# Mutating an antibody Fv against ribonuclease H

The target is ribonuclease H from Cyanobacteriota.

Target sequence: MNETTNELVENMPREQRVGQLRNLIETLHIADEVANKGYLITSSELADLMDINASAVTSRGDHWVWRNWVVSRVRREGNQSAIRFC

Starting Fv (heavy chain H: and light chain L:, each numbered sequentially): VH: QVQLPESGPRLVKPSETLSLTCSVSGESISNSNYAWTWIRQHPGKGLEWIGNINHRGNTNYSPSLKTRLTISIDTSKNQFYLRLNSATAADTAVYYCARAIILRYDDLKIPIGLDVWGQGTTVTVSS VL: DIVMTQSPLSLPVTPGEPASISCRSSQSVMSERGINFLDWYLQKPGQSPQLLIYLAKIRASGVPDRFSGSGSGTYFTLKISRVEAEDVGVYYCMQSFQMPNTFGQGTKVEIK

The predicted pose of the binder on its target:
């Protein structure tokens, strides 16, 4: 199972690997814009940006590092949180 | 509104134990987003970090004090404590408790910014 | 221990004037992901210290936007764009990169 999974990832065509890199760059660009402009986003929007479940965002606490940014929960808004990047 | 009043004896004799209490109000000391810190300021001098404790009782101590130092926590009383054994005149200072923000950095929980401070209590070590 | 050195130690200012304080660390306080573990505090006369900036650049809640922090690695700056009378006091930097956490010696800001 694990060796077959690794082989499929390693044999991924170059075009698919470049496409994944483009998606990553888009994600980083969005994060950088949010940080530079001081936008607040919801925990649901952040989960979408990170491609994870919203519960995984909310369980991380008030301040945590994602890649090269500090992600902070600045207030709760119902079952969502207002999130700031720095 | 979170407040961190310090309390304890203002005068300590040399060789005796300096003991202080920080009473946390306005939030639970068990909140995993924070760590609890002792800082002191010698007369006319700057600030010195003493150590901290988290809600689980894990401590970090200044190496210069660690052989004499105990920091403890009582979550049922919403308090944390400083004990500094074998006090000398060099321990005369204003003592502060402070709340540290926890930054989650991978699997690490790192105390950073001291965002709430007590009013400070002066402790004099003198015969 | 990481030694934190502030400059200047005394900074007389006129209200409305900008002010700048530097802090230098004896070794890097920056993590591999570029996070700088450097805080700024203000201790107003007769008061406890208060947090101004953490992680080099993040303004603490309630702190006016005339305060800004910058720098990386071993050299950091706190800037006050237009000093107000209430900004007088002693400013301290502190590193939280390693234990023991250590403070700079302070910069006294006062009205001239």
């Amino acid at each position: 199972m694990n060796e077959t999974t690794n082989e499929l990832v390693e044999n991924m065509p170059r075009e698919q690997r470049v496409g994944q890199l483009r998606n990553l760059i888009e994600t980083l660009h969005i994060a950088d814009e949010v940080a530079n402009k001081g936008y607040l986003i919801t925990s649901s929007e952040l989960a979408d940006l990170m491609d994870i479940n919203a519960s995984a965002v909310t369980s991380r606490g008030d301040h945590w590092v994602w890649r090269n940014w500090v992600v902070s929960r600045v207030r709760r808004e119902g079952n969502q949180s207002a999130i700031r990047f720095c | 509104q979170v407040q961190l009043p310090e309390s304890g004896p203002r005068l300590v004799k040399p060789s005796e134990t300096l003991s202080l209490t920080c009473s946390v109000s306005g939030e639970s000391i068990s909140n995993s987003n924070y760590a609890w810190t002792w800082i002191r300021q010698h007369p006319g001098k700057g600030l010195e970090w003493i150590g901290n404790i988290n809600h689980r009782g894990n401590t970090n101590y200044s190496p210069s004090l660690k052989t004499r130092l105990t920091i403890s926590i009582d979550t049922s009383k919403n308090q944390f404590y400083l004990r500094l054994n074998s006090a000398t005149a060099a321990d005369t200072a204003v003592y502060y408790c402070a709340r540290a923000i926890i930054l989650r950095y991978d699997d690490l929980k790192i105390p950073i910014g001291l965002d709430v401070w007590g009013q400070g209590t002066t402790v004099t070590v003198s015969s | 221990d990481i030694v934190m050195t502030q400059s200047p130690l005394s900074l007389p200012v006129t209200p409305g004037e900008p002010a700048s304080i530097s802090c230098r660390s004896s070794q890097s306080v920056m993590s591999e992901r570029g996070i700088n573990f450097l805080d700024w505090y203000l201790q107003k006369p007769g008061q406890s210290p208060q947090l101004l900036i953490y992680l080099a650049k993040i303004r603490a809640s309630g702190v006016p936007d005339r305060f800004s922090g910058s720098g990386s690695g071993t050299y950091f700056t706190l800037k006050i764009s237009r000093v107000e009378a209430e900004d007088v006091g002693v400013y301290y930097c502190m590193q939280s990169f390693q234990m023991p956490n250590t403070f700079g010696q302070g910069t006294k800001v006062e009205i001239k």

All structures and changes in binding described here come from computation, not from measurement.

## 1. H:L108R

Predicted binding is stronger than for the starting design. Position 108 lies in CDR-H3, where neither the hydrophobic leucine nor the positively charged arginine makes steady contact with the target, so the contacts do not explain the gain. This mutant becomes the reference, the design that is mutated next and used for comparison.

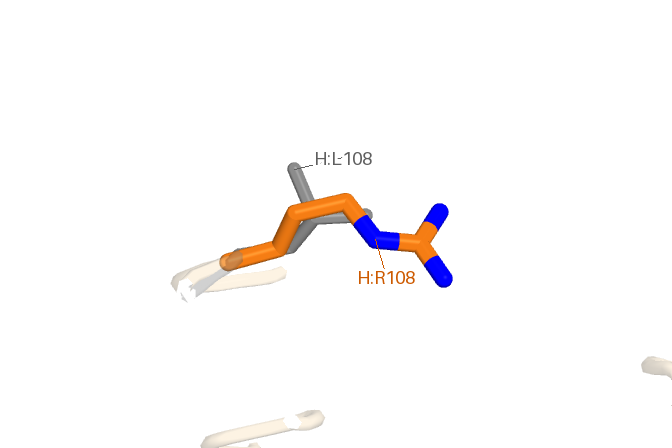
H:L108R, with no target residue near enough to draw; close-ups show the old side chain in gray, the new in orange and target residues in blue. The close-ups each come from a single predicted structure, whose polar contacts are dashed; the description keeps to bonds found in a majority of the models.

## 2. H:R104E

This mutant comes out ahead in the prediction. In CDR-H3, H:Arg104 lies against target Arg60 and hydrogen-bonds to its backbone, bringing two positive charges together. Glutamate instead forms a salt bridge with Arg60 and a hydrogen bond to the backbone of target Gly61. Both residues pack against target Trp64 and make backbone-to-backbone hydrogen bonds with target His63 and Val65. Better charge matching probably explains the gain, and H:Glu104 joins the reference.

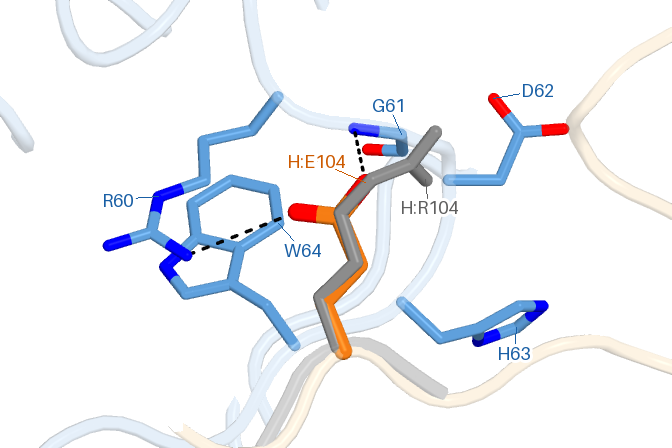
H:R104E with target Arg60, Gly61, Asp62, His63 and Trp64.

## 3. H:E104D + L:R33Y

Predicted binding is much weaker. The shorter H:Asp104 keeps the salt bridge, the backbone pairing and the Trp64 contact, but loses the bond to target Gly61. In CDR-L1, L:Arg33 hydrogen-bonds through its backbone to target Asn68, whereas tyrosine lacks that bond and rests against target Val65 and Arg67. This mutant alone cannot divide the cost between the two mutations, and neither is kept.

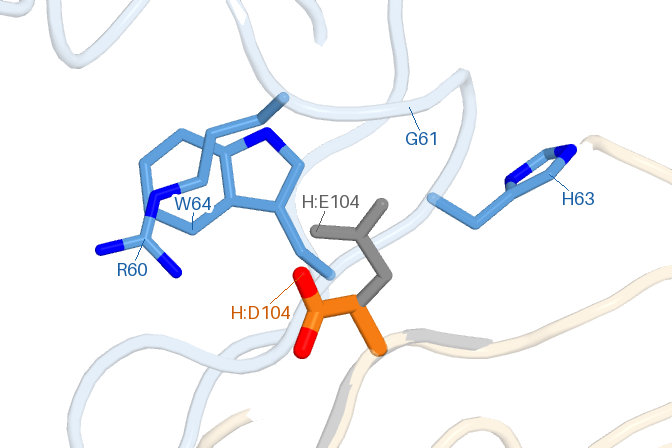
H:E104D with target Arg60, Gly61, His63 and Trp64.

## 4. L:R33Y

On its own, the tyrosine comes out behind in the prediction, though by less than the pair. It packs against target Val65, but the bond to Asn68 disappears, and nearby L:Ile35 loses contact with target Val70. The new ring may be unsettling the way CDR-L1 sits on the target. The reference stands.

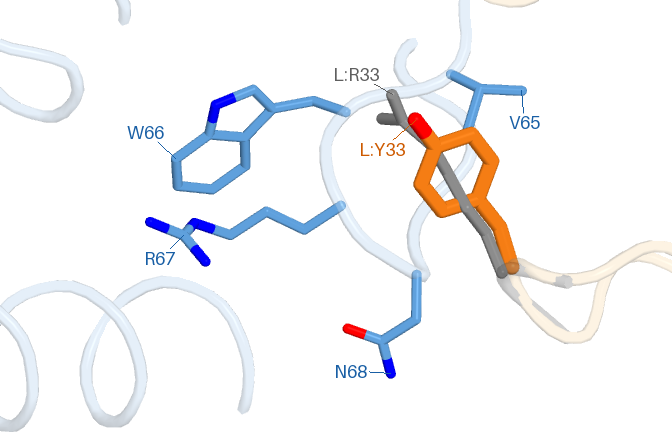
L:R33Y with target Val65, Trp66, Arg67 and Asn68.

## 5. L:R33W

Tryptophan gives weaker predicted binding than the reference. It lies against target Arg67, normally a reasonable partner for an aromatic ring. Yet the Asn68 bond and the contact between L:Ile35 and target Val70 are again lost, suggesting that the new packing does not repay the disturbance. L:Arg33 stays.

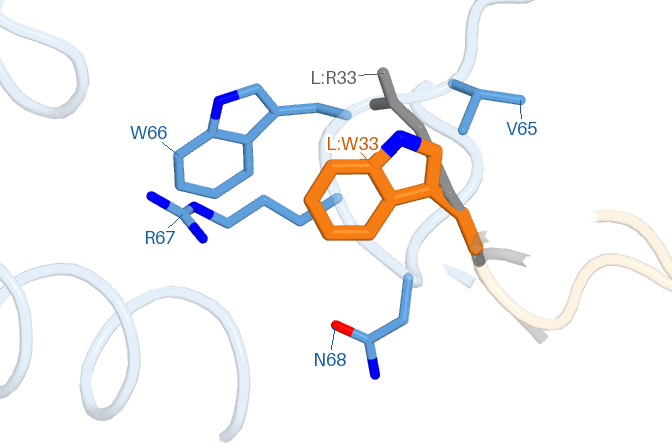
L:R33W with target Val65, Trp66, Arg67 and Asn68.

## 6. H:I102V + L:R33Y

The pair falls behind in the prediction. Position 102 in CDR-H3 only grazes target His63, whether it holds isoleucine or the smaller valine. L:Tyr33 again meets target Val65, with the same losses at Asn68 and Val70. The result resembles mutant 4, so the tyrosine is the likely cause. Both mutations are dropped.

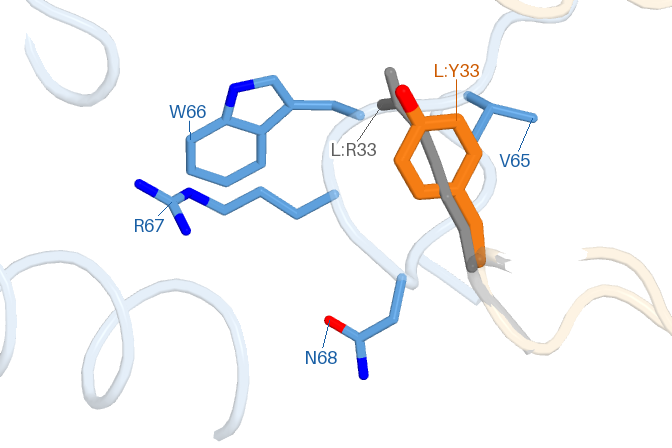
L:R33Y with target Val65, Trp66, Arg67 and Asn68.

## 7. H:L103Y

Predicted binding is far weaker. H:Leu103 in CDR-H3 packs against three consecutive strand residues of the target: His63, Trp64 and Val65. With tyrosine, the Fv cannot be placed reliably, so there are no new contacts to interpret. Leucine's branched, nonpolar shape may provide a fit that a long, flat ring cannot, and it is retained.

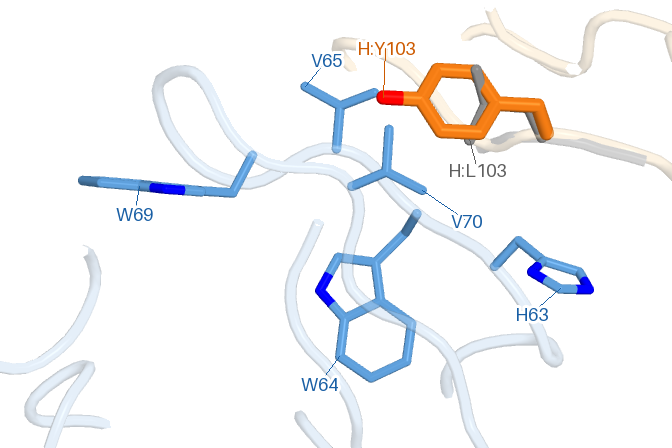
H:L103Y laid onto the earlier design's pose, with target His63, Trp64, Val65, Trp69 and Val70.

## 8. H:Y105I + L:R33S

Together these weaken predicted binding. At position 105 in CDR-H3, isoleucine packs against target Val65, as tyrosine does. The small L:Ser33 only brushes target Val65, Arg67 and Asn68, without the hydrogen bond, and L:Ile35 again leaves target Val70. The contact losses point toward CDR-L1, but neither mutation is isolated. The reference is unchanged.

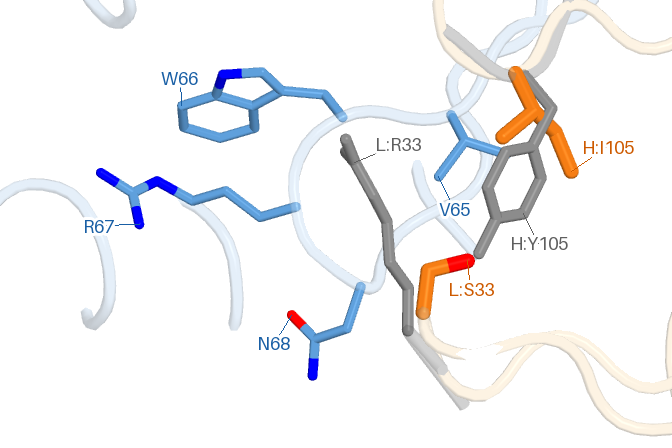
L:R33S + H:Y105I with target Val65, Trp66, Arg67 and Asn68.

## 9. H:E104I + L:I58L

The prediction puts this mutant behind the reference. H:Ile104 preserves the backbone pairing and Trp64 packing, but its nonpolar side chain cannot bond to target Arg60 or Gly61. In CDR-L2, L:Ile58 touches target Val70 and Cys86, while the differently branched leucine reaches only Cys86. Either loss could matter, and neither mutation is carried forward.

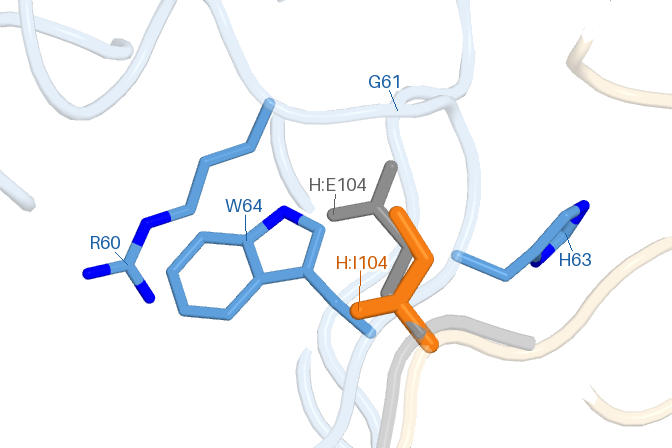
H:E104I with target Arg60, Gly61, His63 and Trp64.

## 10. H:I102V

Predicted binding is essentially unchanged. Both side chains make only glancing contact with target His63, so removing one methyl group has little to disturb. This supports attributing the loss in mutant 6 to L:R33Y. The reference keeps isoleucine.

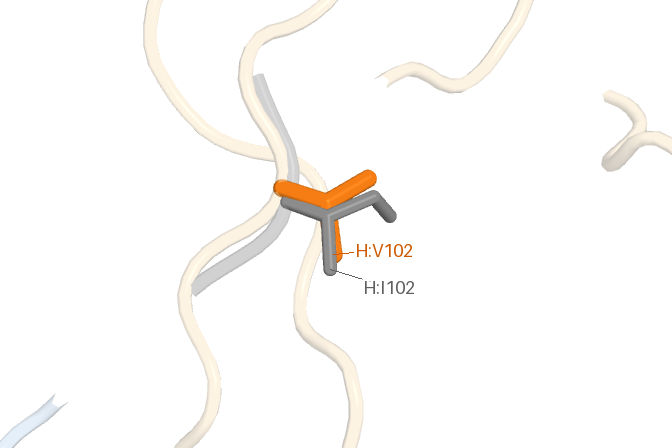
H:I102V, with no target residue near enough to draw.

## 11. H:R56T + L:Y54W

This combination comes out ahead in the prediction. Position 56 in CDR-H2 has no steady target contact before or after. In the light-chain framework, L:Tyr54 barely reaches target His63, while the larger tryptophan packs against it. Meanwhile, L:Arg33 exchanges its bond to target Asn68 for packing against Arg67. Added ring contact with His63 is a plausible source of the gain, but the mutations are not tested separately. Both enter the reference.

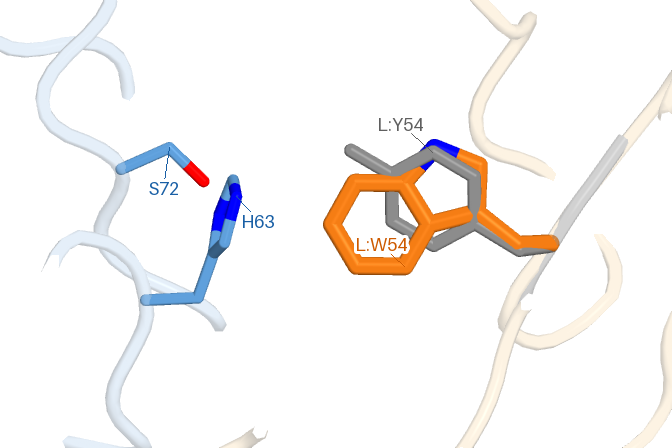
L:Y54W with target His63 and Ser72.

## 12. H:E104D

The mutant is about level with the new reference in the prediction. In that reference, H:Glu104 bonds to target Gly61 but no longer shows the Arg60 salt bridge. Aspartate regains the bridge and gives up Gly61, keeping the backbone pairing and Trp64 contact. The bond from L:Arg33 to target Asn68 also returns.

These exchanges appear to balance, so the large loss in mutant 3 may depend on the pairing with L:Tyr33 or on the earlier background. Glutamate stays.

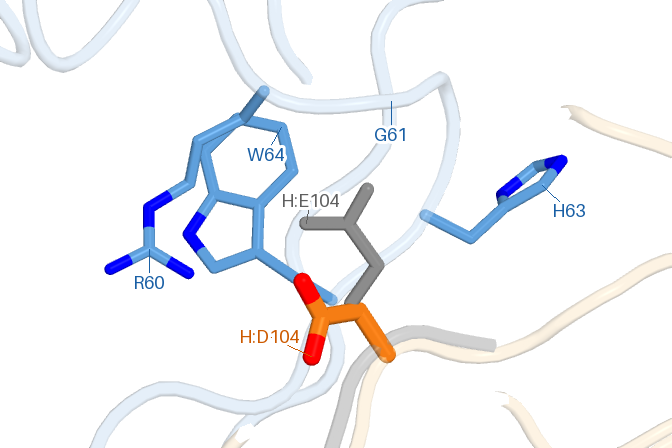
H:E104D with target Arg60, Gly61, His63 and Trp64.

## 13. L:R33Q + L:K57V

Predicted binding is weaker. L:Gln33 keeps the packing against target Arg67 and adds a hydrogen bond to its backbone. In CDR-L2, L:Lys57 grazes target Cys86, whereas valine has no steady contact. Target Val70 gains contact with H:Leu103 but loses L:Ile35. An extra hydrogen bond thus does not guarantee a better design, though the cost cannot be assigned to one mutation. Neither is kept.

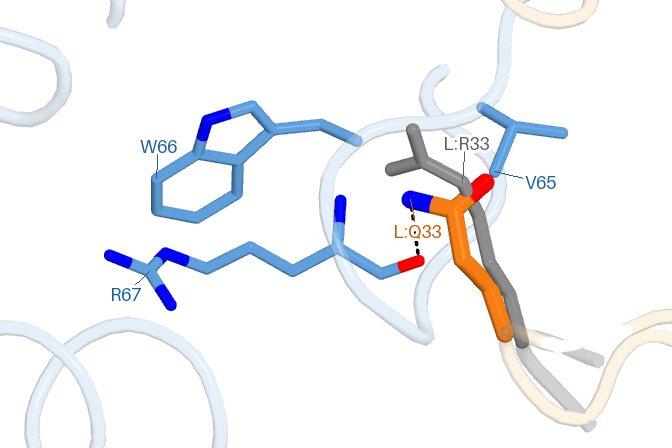
L:R33Q with target Val65, Trp66 and Arg67.

## 14. H:L103P

This mutant comes out far behind in the prediction, with no trustworthy model of the complex. Proline is unlikely to reproduce leucine's packing across target His63, Trp64 and Val65. It also constrains the backbone right beside H:Glu104, which pairs with that strand. Since tyrosine fares as poorly, the fit of leucine itself probably matters. It remains in place.

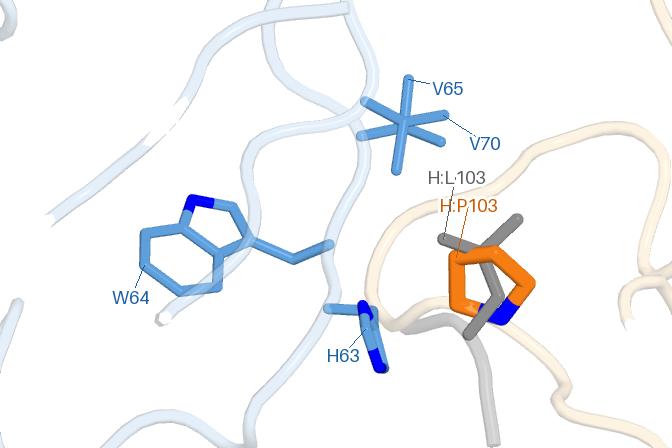
H:L103P with target His63, Trp64, Val65 and Val70.

## 15. H:I102V + H:L103Y

Predicted binding weakens sharply, and again the Fv has no reliable placement. Shortening the side chain at 102, which only skims target His63, does not compensate for replacing the closely packed leucine. Mutants 7 and 10 point to the tyrosine as the cause. The reference holds.

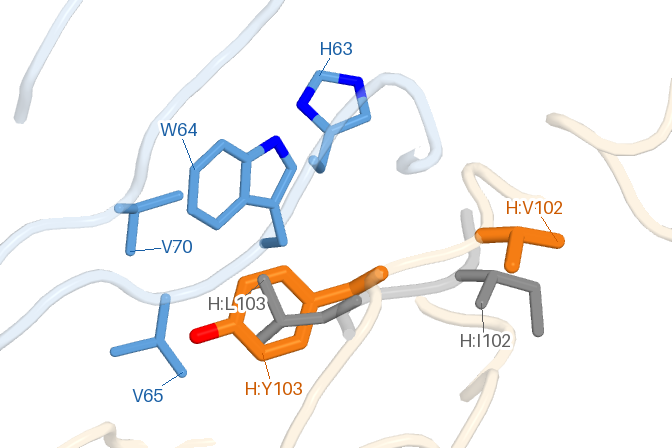
H:L103Y + H:I102V with target His63, Trp64, Val65 and Val70.

## 16. L:R33Y

In the current background, tyrosine again comes out behind in the prediction. It trades arginine's contact with target Arg67 for one with Val65, and L:Ile35 loses target Val70. This reference already lacks the Asn68 bond, so the lost Val70 packing is the more consistent explanation across the single mutants at position 33. Arginine is retained.

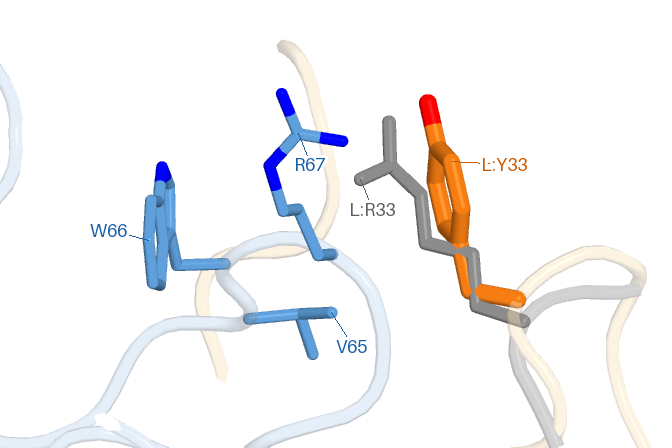
L:R33Y with target Val65, Trp66 and Arg67.

## The resulting design

The best design is mutant 11, which carries H:R56T + H:R104E + H:L108R + L:Y54W. Its predicted binding is much stronger than that of the starting Fv, and its interface is modelled with confidence.

Final sequences: VH: QVQLPESGPRLVKPSETLSLTCSVSGESISNSNYAWTWIRQHPGKGLEWIGNINHTGNTNYSPSLKTRLTISIDTSKNQFYLRLNSATAADTAVYYCARAIILEYDDRKIPIGLDVWGQGTTVTVSS VL: DIVMTQSPLSLPVTPGEPASISCRSSQSVMSERGINFLDWYLQKPGQSPQLLIWLAKIRASGVPDRFSGSGSGTYFTLKISRVEAEDVGVYYCMQSFQMPNTFGQGTKVEIK

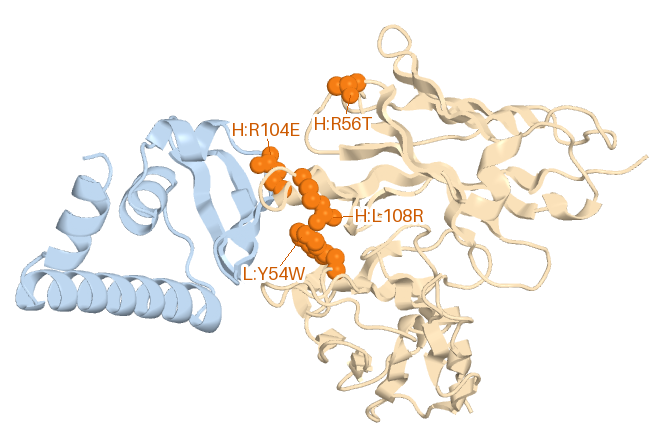
The whole final complex, with the target in pale blue, the binder in pale orange and side chains that differ from the start as orange spheres.

## What this target wants from a binder

The predictions favor a CDR-H3 that lies along the target strand from His63 to Val65. H:Leu103 supplies closely fitting nonpolar packing, while position 104 pairs with the strand's backbone and does best with an acidic side chain, glutamate or aspartate, near target Arg60 and Gly61. H:Ile101 packs against target His63 and H:Tyr105 against Val65, and H:Asn33 in CDR-H1 hydrogen-bonds to target Asp62.

On the light chain, the favored design covers target Val70 with the aliphatic L:Ile35, L:Leu55 and L:Ile58, the last also reaching Cys86. It keeps L:Arg33 and places the large ring of L:Trp54 against target His63. That tryptophan is supported only together with H:Thr56, which, like the beneficial H:Arg108, makes no steady target contact.

The predictions argue against tyrosine or proline at H:103, arginine at H:104, aromatic rings at L:33, and changes that pull L:Ile35 away from target Val70.